# Substitutions in a nanobody against a DUF2200 domain-containing protein

The starting design is a 117-residue nanobody that sits on a largely helical face of its target, a DUF2200 domain-containing protein.

Target sequence: MASASRRGPSGAPAHRPLNRASMDKKPRIFTMSFGSVYPLYVQKAAKKGRTKEEVDEIVAWLTGYSGAQLQRAIDAAVDFETFFAHAPRMNPNAGLITGVVCGVRVEDVADPLMQKIRYLDKLIDELAKGKKMASILRQ

Starting design: EVQLVESGGGLVQPGGSLTLSCAASGFTFSDYDMAWYRQAPGKKRELVAYIWDDGMTEYMKSVKGRFTISRDNAKNSVYLQMNSLRAEDTAVYYCAALSSVTIVDYWGQGTLVTVSS

Modelled complex:
Amino acid sequence: MASASRRGPSGAPAHRPLNRASMDKKPRIFTMSFGSVYPLYVQKAAKKGRTKEEVDEIVAWLTGYSGAQLQRAIDAAVDFETFFAHAPRMNPNAGLITGVVCGVRVEDVADPLMQKIRYLDKLIDELAKGKKMASILRQ
Amino acid sequence: EVQLVESGGGLVQPGGSLTLSCAASGFTFSDYDMAWYRQAPGKKRELVAYIWDDGMTEYMKSVKGRFTISRDNAKNSVYLQMNSLRAEDTAVYYCAALSSVTIVDYWGQGTLVTVSS
């Protein structure tokens, strides 16, 4: 993967000065629209000959969103935090998703919401790399 | 030290054009996807345009056909050509370097674009 040199954030736990903004801060991705990223997943797959239907199947497998439920979440511009909080049913086999995406082992991600986002990233990365759906959708 | 320095913001009339530039340093530019985000007062920060490390692009719906993102790996720079500007495009525009579509590793400080007569 050409981007394997991407480094994770500098994780050194500094004694950060307390300020009110850092007490309320969460990773910005949590408050960004899922619907703004969804076309990026579809485009990444399409560039490699994979389909929107396959992307939707991955999302449905991971989160339980399907058909109109997924489209409503996209149309309502719900953020990632809301998207995963309202997921109809996170797949109990999500924990079988392992390996590295963007320099981070997904099974080692500590924040539960971040881990769910990385699960989706990992599965879409596998789709774009040509893996069969049967391998992507862990059993 | 990683830096993303935006430039090119300013006041422009509706229907006008503006080119934003972002100069990057402190990381291997060609390994990262790049994007422009924007944030209007009282609104969430939103993705405007995305360019992968291989040059593939994607745009938010309301800017398709009006904005063009491009990158020059030799100059460690990403650009946003904004044409047919509208009042709704008024925002602070942020350059971003991403290791994936959901991982913004570095943000710029932002450049203000104001579209008004």
């Amino acid at each position: 993967m050409a981007s394997a040199s991407r480094r994770g954030p500098s994780g050194a736990p500094a004694h950060r000065p307390l300020n009110r903004a850092s007490m309320d801060k969460k990773p910005r991705i949590f408050t960004m629209s899922f619907g703004s990223v969804y076309p990026l997943y579809v485009q990444k797959a399409a560039k490699k000959g994979r389909t929107k239907e396959e992307v939707d199947e991955i999302v449905a497998w991971l989160t339980g969103y399907s058909g109109a439920q997924l489209q409503r979440a996209i149309d309502a511009a719900v953020d990632f935090e809301t998207f995963f909080a309202h997921a109809p049913r996170m797949n109990p086999n999500a924990g079988l998703i392992t390996g590295v995406v963007c320099g981070v082992r997904v099974e080692d991600v500590a924040d539960p919401l971040m881990q769910k986002i990385r699960y989706l990233d990992k599965l879409i990365d596998e789709l774009a790399k040509g893996k069969k759906m049967a391998s992507i959708l862990r059993q | 030290e990683v830096q993303l320095v935006e430039s090119g913001g300013g006041l422009v009339q509706p229907g006008g054009s503006l080119t934003l530039s972002c100069a990057a340093s402190g990381f291997t530019f060609s390994d990262y996807d790049m994007a422009w985000y924007r944030q209007a007062p009282g609104k969430k920060r939103e993705l405007v345009a995305y360019i992968w490390d291989d040059g593939m692009t994607e745009y938010m719906k309301s800017v398709k056909g009006r904005f063009t993102i491009s990158r020059d790996n030799a100059k460690n720079s990403v650009y946003l050509q904004m044409n047919s500007l509208r009042a709704e495009d008024t925002a602070v525009y942020y350059c971003a370097a991403l290791s994936s579509v959901t991982i913004v590793d570095y943000w710029g400080q932002g450049t203000l674009v104001t579209v008004s007569s």

Every structure and outcome here is a computed prediction, not an experimental measurement. Numbering runs sequentially along each chain and follows no antibody scheme.

The binder's CDR3 places V101 against target V37, L40 and Y41, while binder T102 hydrogen-bonds to target R118 and D121. CDR2 lies along the target helix bearing P39, L40, Q43 and K47. The framework meets target R28, M32 and D79, and CDR1 reaches the target's N-terminus. Each design is compared with its parent, the best design so far.

## E58D

Binder E58, in CDR2, rests against target P39 and L40, so what happens when it becomes aspartate?

The substitution is expected to reduce affinity sharply, and no reliable bound arrangement emerges. Aspartate keeps the charge but is one methylene shorter, so it may bring its carboxylate against this nonpolar patch with less carbon to cover it.

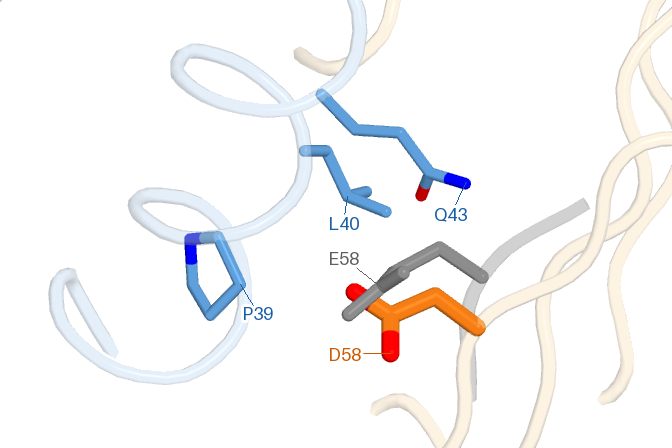
E58D near target P39, L40 and Q43, with the old side chain gray, the new one orange and target residues blue. These views use one predicted model apiece and draw its polar contacts as dashes; only those that persist from model to model count as bonds in the text.

## M56Y/S100Y/T102I

Binder M56 touches target Q43 and K47, S100 touches target C102, and T102 nestles among target I29, F80, I117 and D121. What follows from M56Y/S100Y/T102I?

A large reduction in affinity is expected, and the binder's placement becomes uncertain. Isoleucine lacks threonine's hydrogen-bonding hydroxyl, a plausible cost, but either tyrosine could also be responsible.

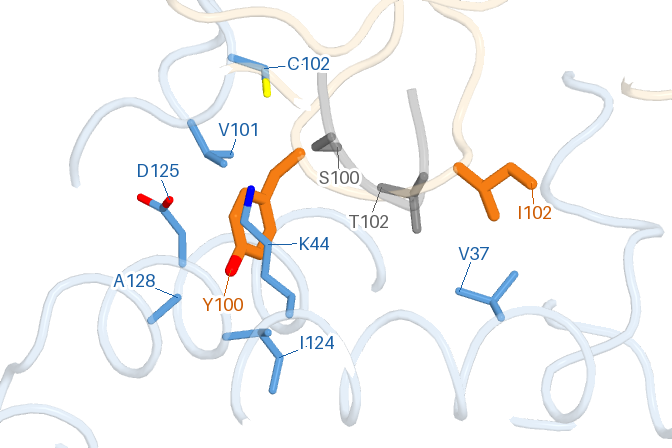
T102I and S100Y with target V37, K44, C102 and D125.

## E58Y

How does tyrosine compare with binder E58 against target P39 and L40?

It is expected to enhance affinity, and this design becomes the parent. The binder shifts, with Y58 touching the same two residues. An aromatic ring probably covers proline and leucine well.

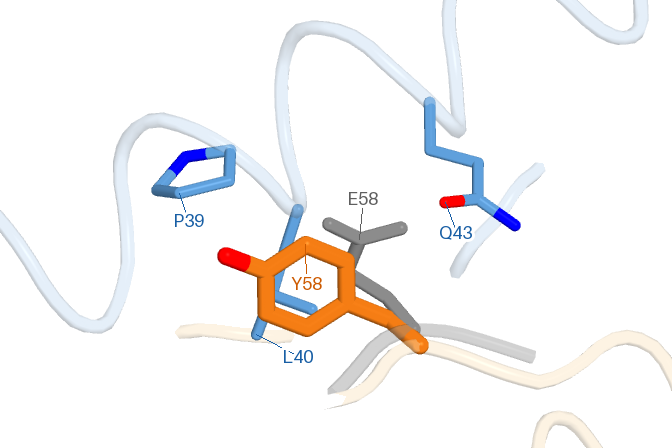
E58Y beside target P39, L40 and Q43.

## V101L

What if binder V101, seated against target V37, L40 and Y41, grows to leucine?

This is expected to reduce affinity greatly. L101 exchanges target V37 for K44, the binder moves, and its I103 trades target C102 for M114. The longer side chain seems to fit this hydrophobic spot poorly.

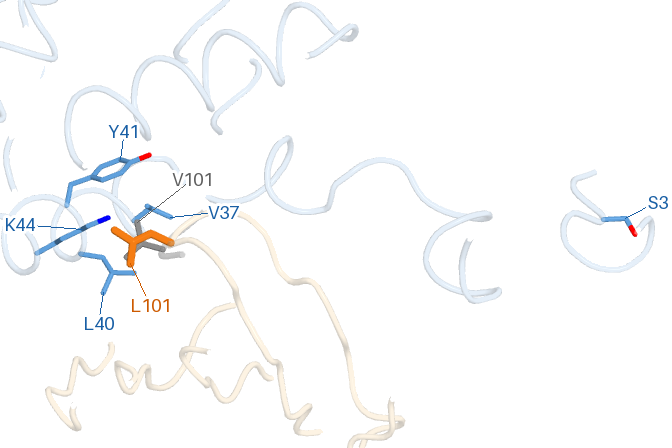
V101L among target V37, L40, Y41 and K44.

## D31S/W52F/Y58E

In the parent, CDR1's D31 has no lasting target contact, W52 lies against target L40 and Q43, and Y58 covers target P39 and L40. What does D31S/W52F/Y58E do?

The combination is expected to enhance affinity and is carried forward, restoring glutamate at position 58. F52 keeps tryptophan's partners, while E58 touches target L40 and hydrogen-bonds to Q43. As the binder shifts, its K44 gains target T31, its L47 leaves target L40, and its M56 draws back from target Q43. The smaller ring may let CDR2 settle differently, though no single substitution can be credited.

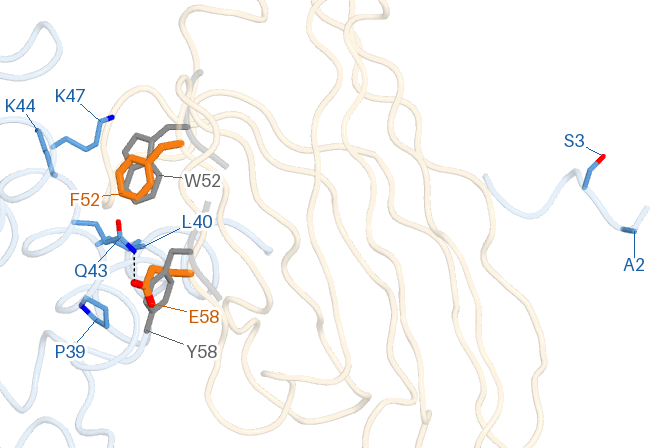
W52F and Y58E with target P39, L40, Q43, K44 and K47.

## S100T

Binder S100 leans on target C102. How does threonine fare there?

Its extra methyl group is expected to reduce affinity markedly. T100 still touches target C102. Binder T102 loses its hydrogen bond to target R118 and gains contact with Y41, and binder M56 regains target Q43. Branching beside the backbone may strain the loop, but the contacts do not explain so large an effect.

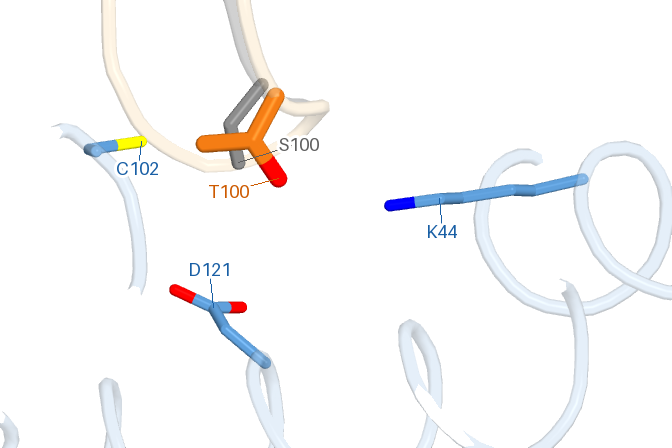
S100T near target K44, C102 and D121.

## M56Q/T57Q/V101W

Binder M56 and T57, in CDR2, only graze target Q43, whereas V101 sits against target V37, L40 and Y41. What comes of M56Q/T57Q/V101W?

Expected affinity falls steeply, with no dependable model of the complex. Tryptophan is probably too large for valine's place, consistent with the leucine result, although the glutamines may contribute.

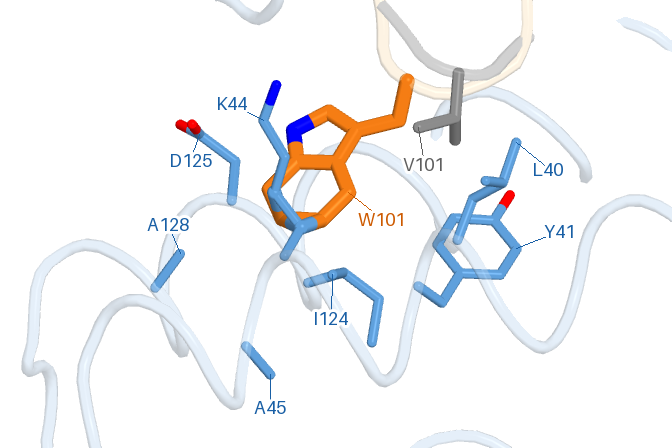
V101W with target L40, Y41, K44, I124 and D125.

## Y50R/T57H/S99F

Binder Y50, in CDR2, contacts target L40, while T57 and CDR3's S99 brush target Q43 and C102, respectively. How does Y50R/T57H/S99F compare?

It is expected to reduce affinity severely, and the binder finds no convincing position. A charge beside target L40 or a bulky ring beside C102 could be responsible, but the effects cannot be separated.

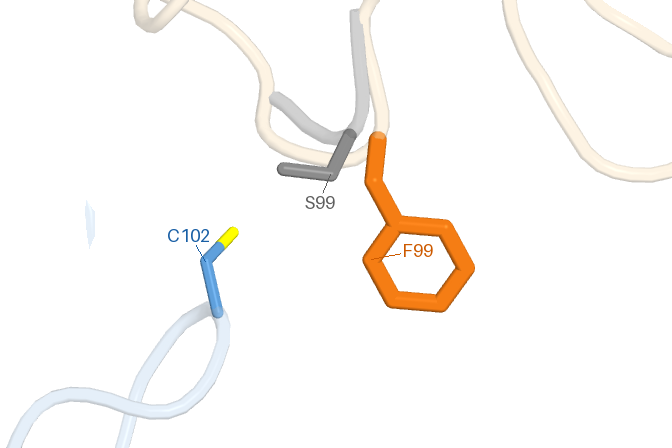
S99F near target C102, with the variant laid onto the parent's pose.

## S99L

What happens when binder S99, just within reach of target C102, becomes leucine?

The design is expected to have much lower affinity. L99 now presses on target C102, but the binder shifts, its I103 loses that residue, and its T102 loses the hydrogen bond to target R118. Binder M56 and T102 gain target Q43 and Y41, respectively. Added bulk here may displace the rest of CDR3.

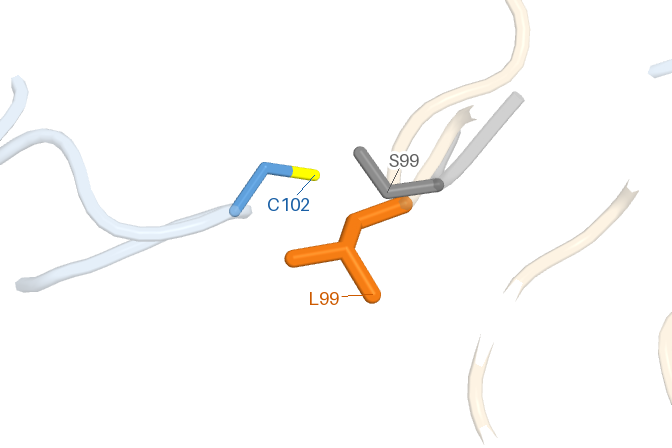
S99L beside target C102.

## T102H

Binder T102 touches target I29, I117 and D121 and hydrogen-bonds to R118 and D121. What does histidine do in its place?

It is expected to reduce affinity strongly, leaving the bound arrangement unresolved. Histidine can form hydrogen bonds, but its ring probably cannot match threonine's geometry in this confined space.

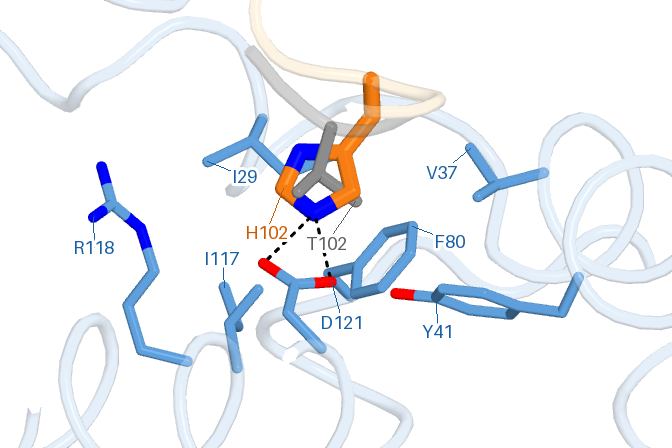
T102H among target I29, F80, I117, R118 and D121.

## S100H

What does histidine do in place of binder S100, which contacts target C102?

This substitution is expected to enhance affinity and joins the parent. H100 keeps target C102, adds contact with D121 and hydrogen-bonds to target K44 and D125. Binder T102 loses its bond to target R118, which therefore appears dispensable. Histidine likely reaches polar partners that serine and threonine are too short to engage.

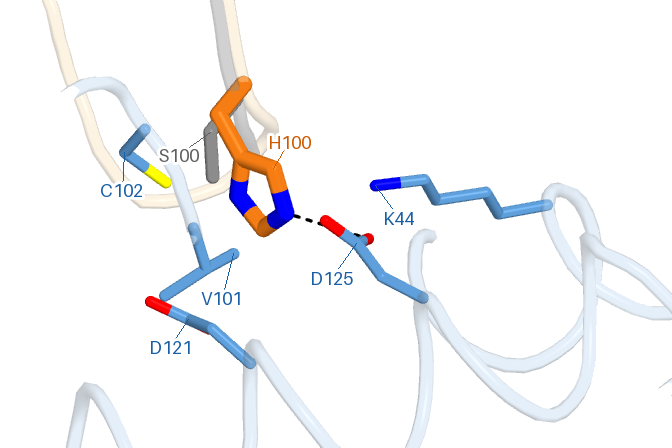
S100H with target K44, C102, D121 and D125.

## D53K/M56W/T102L

In CDR2, binder D53 forms a salt bridge with target K47, which M56 also touches. Binder T102 contacts target I29 and hydrogen-bonds to D121. What is the effect of D53K/M56W/T102L?

A major loss of affinity is expected, and no trustworthy complex results. Lysine may repel target K47, leucine lacks threonine's hydroxyl, and tryptophan adds bulk. Any of these could matter.

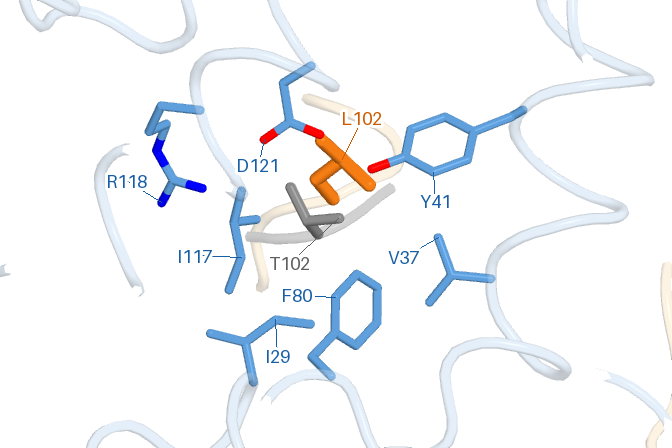
T102L near target I29, F80, I117 and D121, with the variant laid onto the parent's pose.

## M56S

What if binder M56, lying against target K47, shrinks to serine?

Affinity is expected to stay about the same, so the parent keeps methionine. S56 hydrogen-bonds to target Q43, while binder E58 loses its bond to that residue and binder D53 loses its salt bridge to target K47. The gain and losses may roughly cancel.

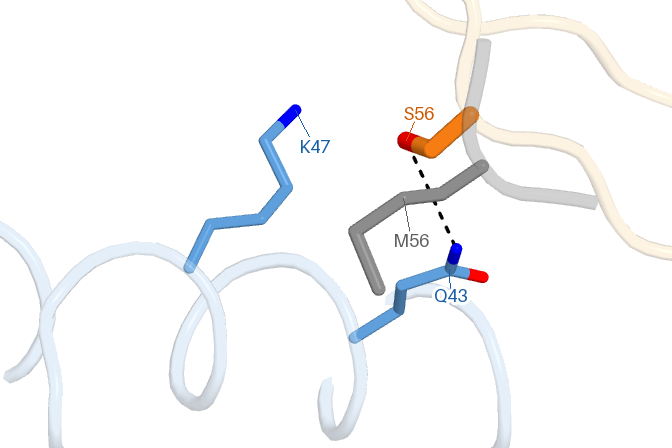
M56S near target Q43 and K47.

## V101A

Binder V101 spans target V37, L40 and Y41. How does alanine compare?

It is expected to reduce affinity substantially. A101 reaches only target L40, although binder T102 picks up target F80. A lone methyl group probably leaves the hydrophobic spot underfilled.

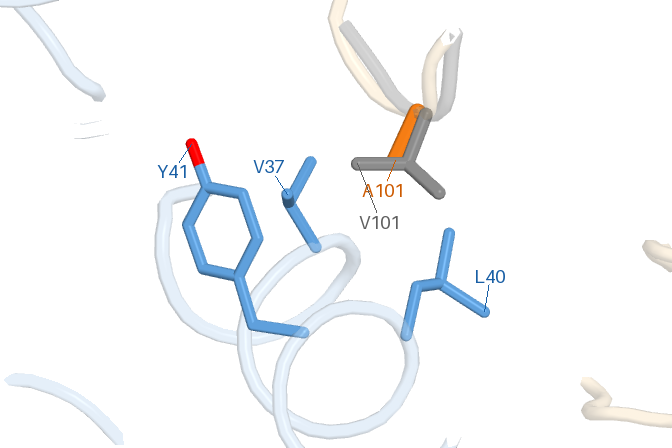
V101A with target V37, L40 and Y41.

## M56N

What changes when asparagine replaces binder M56 alongside target K47?

Expected affinity is essentially unchanged, and the parent stays. N56 only skims target Q43 and K47, suggesting that methionine's contact contributes little.

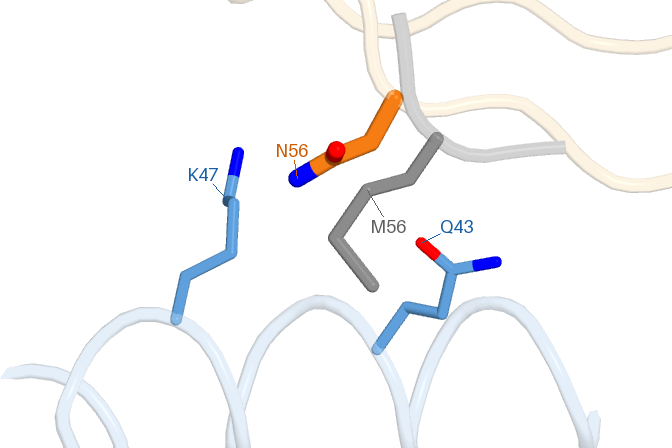
M56N beside target Q43 and K47.

## V101P

How does proline fare where binder V101 meets target V37, L40 and Y41?

It is expected to reduce affinity, though less than alanine does. P101 retains only target L40. Binder F52 and H100 now rest against target K44, and H100 trades its hydrogen bond to that lysine for one to target D121. Proline's ring may replace some of valine's bulk without reproducing its branched shape.

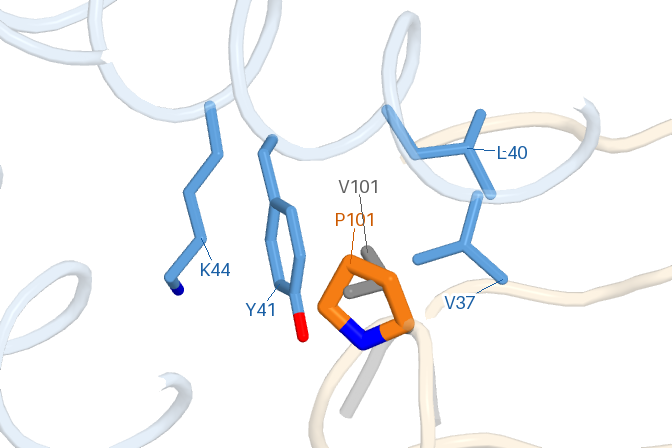
V101P among target V37, L40, Y41 and K44.

## The best design and what the target wants

The best design overall carries D31S/W52F/S100H, which together are expected to enhance affinity greatly over the start. Its interface is predicted with confidence.

Final design: EVQLVESGGGLVQPGGSLTLSCAASGFTFSSYDMAWYRQAPGKKRELVAYIFDDGMTEYMKSVKGRFTISRDNAKNSVYLQMNSLRAEDTAVYYCAALSHVTIVDYWGQGTLVTVSS

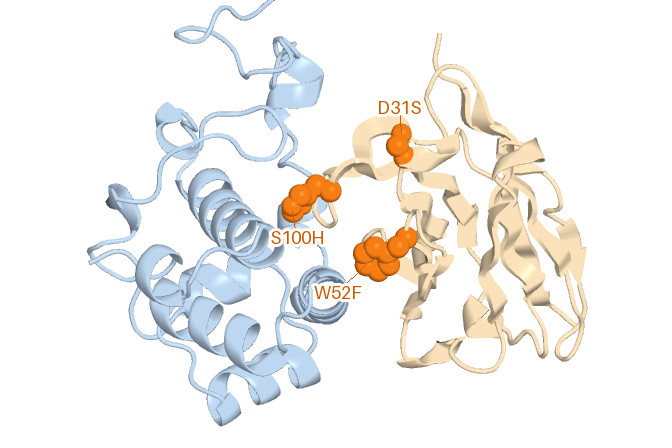
The whole final complex, with the target pale blue, the binder pale orange and side chains that differ from the start as orange spheres.

The predictions favor a closely fitted CDR3. Binder position 101 does best with valine, which covers target V37, L40 and Y41. Position 102 favors threonine, small enough to sit by target I29 while hydrogen-bonding to D121. At position 100, histidine links target K44 and D125, and binder I103 rests nearby on target C102 and R118.

In CDR2, the favored design lays aromatic Y50 and F52 against target L40, hydrogen-bonds E58 to target Q43, and pairs acidic D53 and D54 with target K47. Tyrosine also suits binder position 58 in the starting design, and position 56 tolerates small polar residues. Framework Y37 and W107 cover target M32, and binder K44 pairs with target D79, though these positions are untested.

The predictions argue against aspartate at binder position 58, bulk at 99, threonine at 100, departures from valine's shape at 101 and larger side chains at 102.